# Tuning a minibinder against a Hymenobacter DUF4369 domain-containing protein

The target is a DUF4369 domain-containing protein from Hymenobacter.

Target sequence: MNYYFLGFLALAPWLAQAQSTYTYLIKGKVGHLTAPAKVYLVYGPQVLDSAALKNGQFELKGTTQWPHSAELVLERQGRLKEGLVNKRYVKSPDRASLFLEPGPVVVASADSLVEAHVSGGQLTGDYQRLQTSLKPVISQLKTARSQAQFDAASRQYGQAELAFVKANPTSWVSLEVLQQLRMFGPP

Starting binder sequence: MRSFEELSPEEKEELKKLLRKLLKYQYKKAPSEAKEPLKEFFKEKGKASPELGKIFEEVFEKK

The two are predicted to dock like this:
């Protein structure tokens, strides 16, 4: 038991230097929005970064330990952190999904992130194709009214994920999909 | 959320094979300074599941 902690401490300084290896760059324009509006980069319950809007333009760049999915959240009063409750999942309807990658990933919209066009970046493109392939199955999951309907839709979801991974055998998106599957829990 | 559990045994084995190949590929292509952190990250992930840990050991411990 105690050797577990000693090993962790010995690696900490090295991990801190190496964890900034992969970069990301997101560039966007959301109409002509300006202060106090802000775009937040979120990963689950965490706010990773934010940018002010200047004549609709914003830029987010930084580093990540590895490429992974994230979301942009538009908050028109710049108060997303003040709106968090119990440090749980950040909830907002005005969001767009992407992948953290060198890019640039380009985000364009007239007013909101819900209607944004997101382009650039190979991994973000892969992620969008995955989401498109899952849409009909997600709809079936939302409308399921019996265990049998839920199980059938759940099976189709897994088959769509398998098909995506087979078609994209070198993508970080495929690795993220597989890493998150419940095959790692009880059989 | 339970999509993997609804797949056939053959489909589950195919996913595991793809995971090994994907992880090996991404580890090989990772920048030199990222390789040890990636290895440690997935070793920690493998502690949550014996099956995942076995796959990661096969990928990172082979020469």
């Amino acid at each position: 038991m105690n050797y577990y902690f000693l090993g962790f401490l010995a690696l900490a300084p090295w991990l801190a230097q190496a964890q900034s290896t992969y970069t990301y760059l997101i560039k966007g324009k959301v109409g002509h929005l300006t202060a106090p509006a802000k775009v937040y980069l979120v990963y689950g319950p965490q706010v990773l970064d934010s940018a002010a809007l200047k004549n609709g333009q914003f830029e987010l760049k930084g580093t990540t330990q590895w490429p992974h999915s994230a979301e942009l959240v538009l908050e028109r009063q710049g108060r997303l952190k003040e709106g968090l409750v119990n440090k749980r999942y950040v909830k907002s309807p005005d969001r767009a999904s992407l992948f953290l990658e060198p890019g640039p990933v380009v985000v364009a919209s007239a007013d909101s992130l819900v209607e944004a066009h997101v382009s650039g970046g190979q991994l973000t493109g892969d992620y969008q194709r995955l989401q498109t392939s899952l849409k009909p199955v997600i709809s079936q999951l939302k409308t399921a009214r019996s265990q049998a309907q839920f199980d059938a839709a759940s099976r189709q979801y897994g088959q769509a994920e398998l098909a995506f991974v087979k078609a994209n055998p070198t993508s970080w998106v495929s690795l993220e999909v597989l890493q998150q599957l419940r095959m790692f829990g009880p059989p | 959320m339970r999509s993997f559990e609804e797949l056939s045994p053959e489909e589950k084995e195919e996913l595991k094979k793809l995971l090994r190949k994907l992880l090996k590929y991404q580890y090989k292509k990772a920048p030199s300074e990222a390789k040890e952190p990636l290895k440690e990250f997935f070793k920690e992930k493998g502690k949550a599941s014996p099956e995942l840990g076995k796959i990661f050991e096969e990928v990172f411990e082979k020469k």

All structures and outcomes here are computational predictions, and none is a measurement.

## 1. Y25N

Predicted affinity falls with Y25N. In the binder's first helix, Y25 lies against T170 in a target loop, which the shorter asparagine only grazes. The ring probably supplies useful surface there, although binder S3 also loses its hold on target Y157 and E161. The starting design is kept.

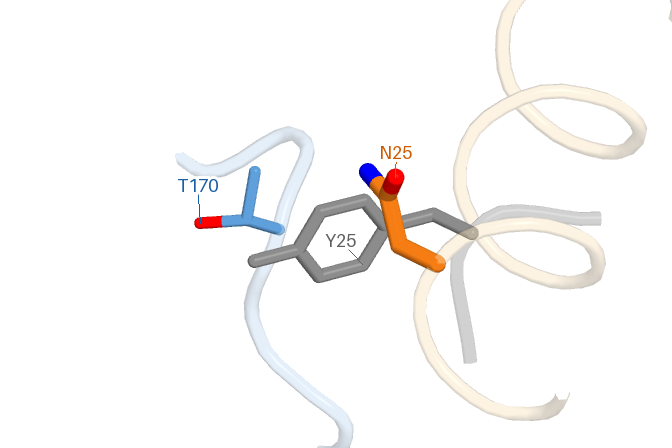
Y25N beside target T170, with the old side chain gray, the new one orange and target residues blue. In every panel, a dashed line is a polar contact in that particular model; the text counts only contacts that most of the models share.

## 2. E33G

E33G raises predicted affinity. The glutamate, in the binder's second helix, rests against target T21; glycine instead makes a backbone-to-backbone hydrogen bond with target S20. Removing the side chain may let the chains approach more closely, and binder A30 and P37 now reach target Y22 and Q65, respectively. This variant becomes the best design so far.

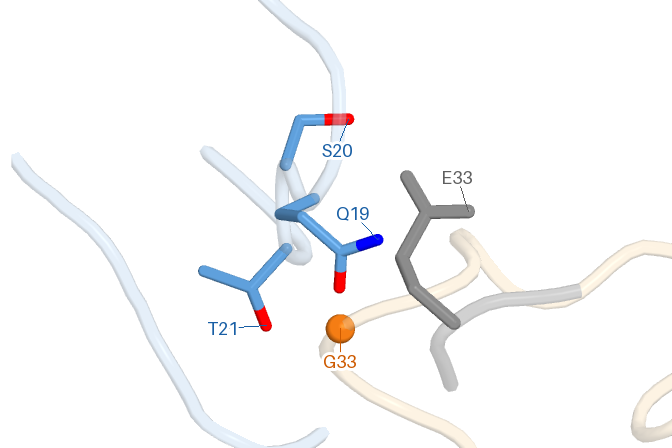
E33G with target Q19, S20 and T21.

## 3. P37A

P37A is predicted to be harmless. Proline and alanine at this second-helix position both touch target Q65, so the proline ring appears dispensable. With no clear gain, P37 stays.

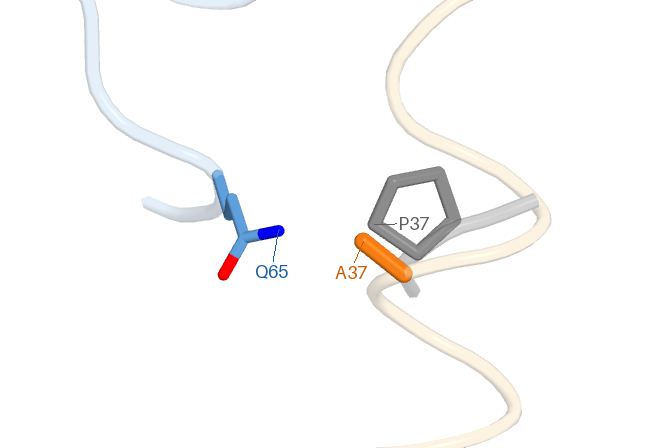
P37A next to target Q65.

## 4. E6V

With E6V, predicted affinity is essentially unchanged. E6, in the binder's N-terminal loop, has no persistent partner in the best design so far. Valine meets target S154 and R155, with a backbone hydrogen bond to the latter, but these additions bring no evident benefit. The mutation is not retained.

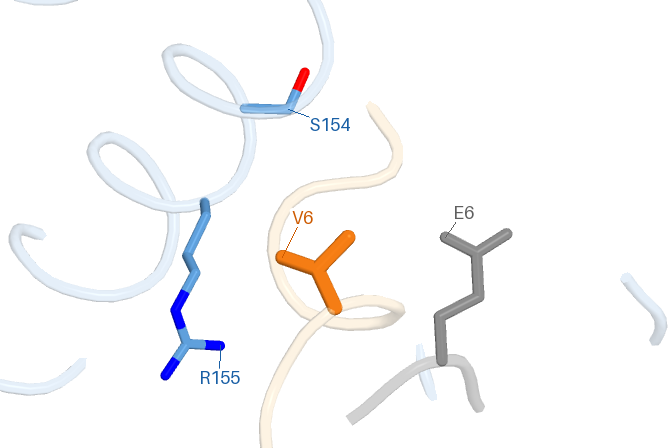
E6V near target S154 and R155, with the old binder superposed on the new pose.

## 5. L38A + K45N

The variant L38A + K45N ranks lower. In the second helix, L38 nestles among target Y22, W66 and W172, while K45 just brushes target Q179. Neither replacement keeps a stable contact. Withdrawing a leucine from an aromatic cluster is the likelier cost, but the two effects cannot be separated. Both mutations are dropped.

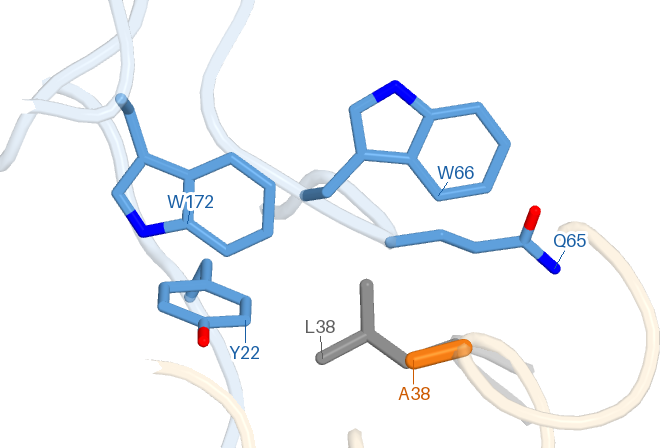
L38A with target Y22, Q65, W66 and W172.

## 6. E6F + L38S

The predicted effect of E6F + L38S is negative. Unlike the glutamate, F6 lies along target D151, S154 and R155. S38 gives up the leucine's aromatic neighbors for a hydrogen bond to the backbone of target Q65. Both variants that shrink L38 fare worse, suggesting that this site needs hydrophobic bulk, though each carries a second mutation. The pair is discarded.

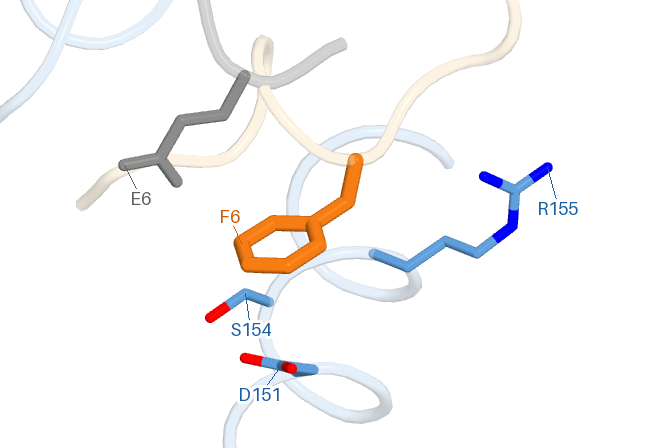
E6F beside target D151, S154 and R155, with the old binder overlaid on the new pose.

## 7. R2K

R2K leaves predicted affinity about level. The arginine, in the N-terminal loop, only skims target R182, and lysine finds no lasting partner. The swap preserves the charge and gives up little in this pose. R2 remains.

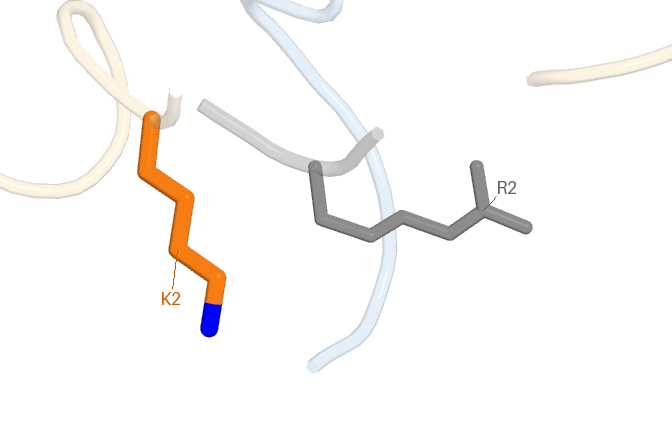
R2K, with the old binder superposed on the new pose and no target residue near enough to draw.

## 8. S3K

S3K ranks about the same as the best design so far. The loop serine has only a glancing contact with target L181, and the longer, charged lysine does not settle against the target. The position seems to contribute little, and serine is kept.

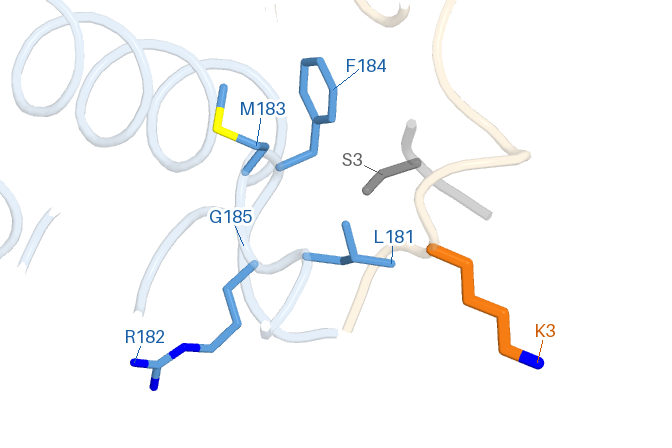
S3K alongside target residues L181 to G185.

## 9. Q26P + F42L

Predicted affinity decreases sharply with Q26P + F42L. Q26, in the first helix, hydrogen-bonds to target W172 and the backbone of target T170, while F42, in the second, leans on target L175. The variant cannot be placed reliably, so its contacts are unknown. Proline lacks the glutamine's amide and can distort a helix, and leucine is smaller than phenylalanine; either could contribute. Neither is carried forward.

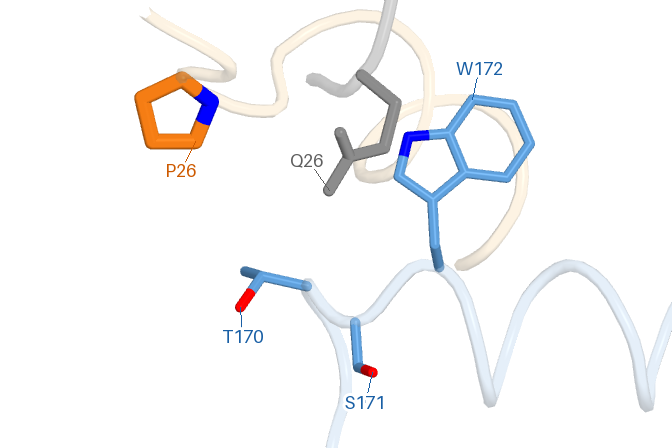
Q26P with target T170, S171 and W172, the variant being overlaid on the earlier design's pose.

## 10. L15F + L22V

L15F + L22V is predicted to be helpful. Both positions are in the first helix. L15 touches target L162, whereas F15 engages target L178, L181 and F184, a hydrophobic group well suited to an aromatic ring. V22 keeps the leucine's contacts with target P169, T170 and L175 but loses S174.

The binder also repositions, and its R2 gains hydrogen bonds to the backbone of target F184 and G185. The credit belongs to the pair, which joins E33G in the best design so far.

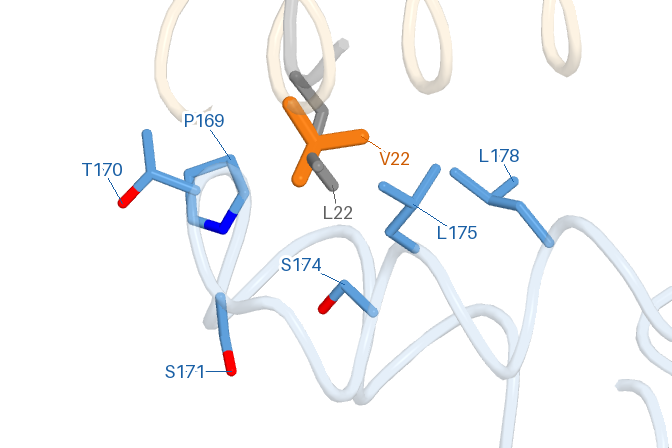
L22V among target P169, T170, S171, S174, L175 and L178.

## 11. A34S

Predicted affinity decreases with A34S. Serine at this second-helix position keeps the alanine's contact with target Y22 and adds a hydrogen bond to the backbone of target Q65. However, the binder moves, and its R2 loses the bonds to target F184 and G185. That distant loss may outweigh the local gain. The variant is set aside.

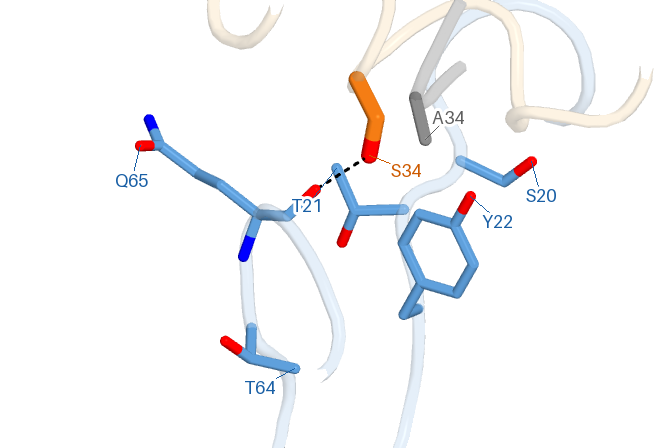
A34S with target S20, T21, Y22, T64 and Q65.

## 12. R2E + F42K

R2E + F42K ranks far lower. R2 bonds to the backbone of target F184 and G185 and touches P187, but glutamate only grazes target R182 and M183. F42 covers target L175 and Q179, whereas lysine holds neither, and the binder settles differently. Losing the loop's bonds and putting a charge in place of a nonpolar ring are both plausible costs. The pair is rejected.

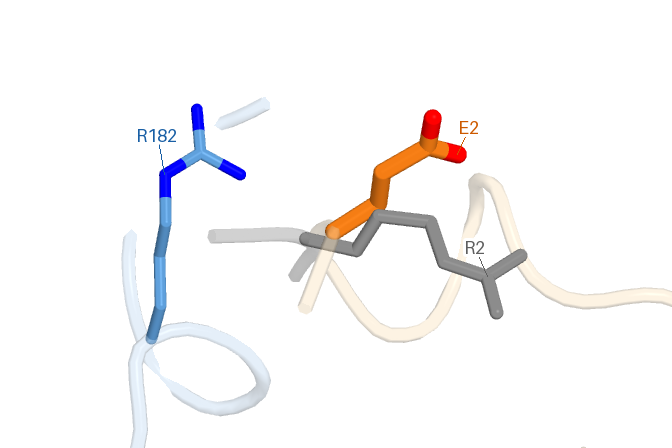
R2E near target R182, with the old binder superposed on the new pose.

## 13. L7R

L7R is predicted to be harmful. In the N-terminal loop, L7 rests against target F184; arginine leaves that ring and scarcely reaches target L181. Nearby, binder M1 and R2 lose contacts too. A nonpolar side chain probably helps seat this loop on the target's hydrophobic tail, and L7 stays.

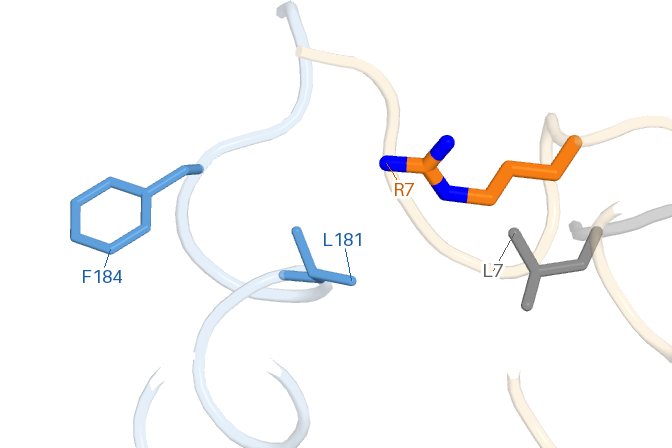
L7R beside target L181 and F184.

## 14. A34S + S49I

Predicted affinity rises with A34S + S49I. S34 again touches target Y22 and bonds to the backbone of target Q65. In the loop after the second helix, S49 has no regular partner, but isoleucine reaches the similarly nonpolar target L181. Binder R2 also gains bonds to the backbone of target M183 and P186.

Because A34S alone ranks lower on the same background, S49I appears to make the difference, though whether it needs S34 is untested. Both mutations are carried forward.

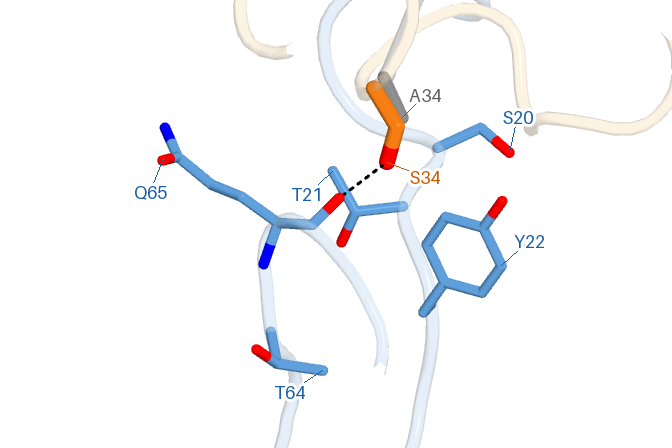
A34S, as part of the double variant, with target S20, T21, Y22, T64 and Q65.

## 15. Q26W

Q26W has a strongly negative predicted effect. Tryptophan keeps the hydrogen bond to the backbone of target T170 and lies against T170, S171 and W172. It loses the glutamine's hydrogen bond to target W172 and its contact with L175. A slim amide can both donate and accept hydrogen bonds, which likely suits this site better than a bulky ring. Q26 is retained.

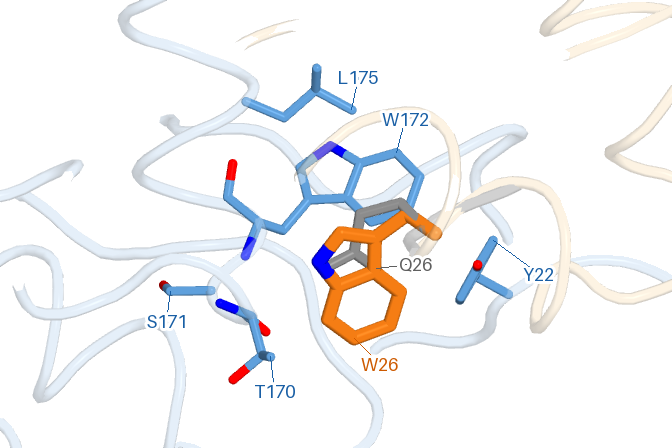
Q26W with target Y22, T170, S171, W172 and L175.

## The resulting design

The best design overall comes from variant 14 and carries L15F + L22V + E33G + A34S + S49I. It ranks far higher than the start, and its interface is predicted with confidence.

Final sequence: MRSFEELSPEEKEEFKKLLRKVLKYQYKKAPSGSKEPLKEFFKEKGKAIPELGKIFEEVFEKK

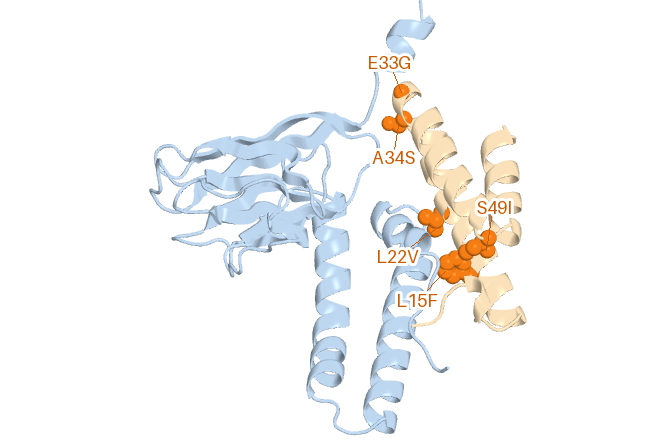
The final complex, with the target pale blue, the binder pale orange and side chains that differ from the start as orange spheres.

## What the predictions favor for this target

The predictions favor nonpolar side chains along the target's L175, L178, L181 and M183. Binder L7, F15, V22, F42 and I49 provide this cover, while binder L38 meets target W66 and W172. Support for the individual residues at 15, 22, 38 and 42 is less direct, since they change only in pairs.

At the target's T170 to W172 loop, the preferred binder residues are glutamine at 26, for its hydrogen bonds, and tyrosine at 25, for its broad surface. Near target S20, glycine at binder position 33 accommodates a backbone hydrogen bond. Binder R2 ends up bonded to the target's tail, whereas positions 3, 6 and 37 tolerate a substitution when tested early on.

The predictions argue against charge at binder positions 7 and 42, small residues at 25 and 38, and tryptophan or proline at 26. They also caution against counting on one added hydrogen bond, as with A34S alone, when the rest of the interface may move.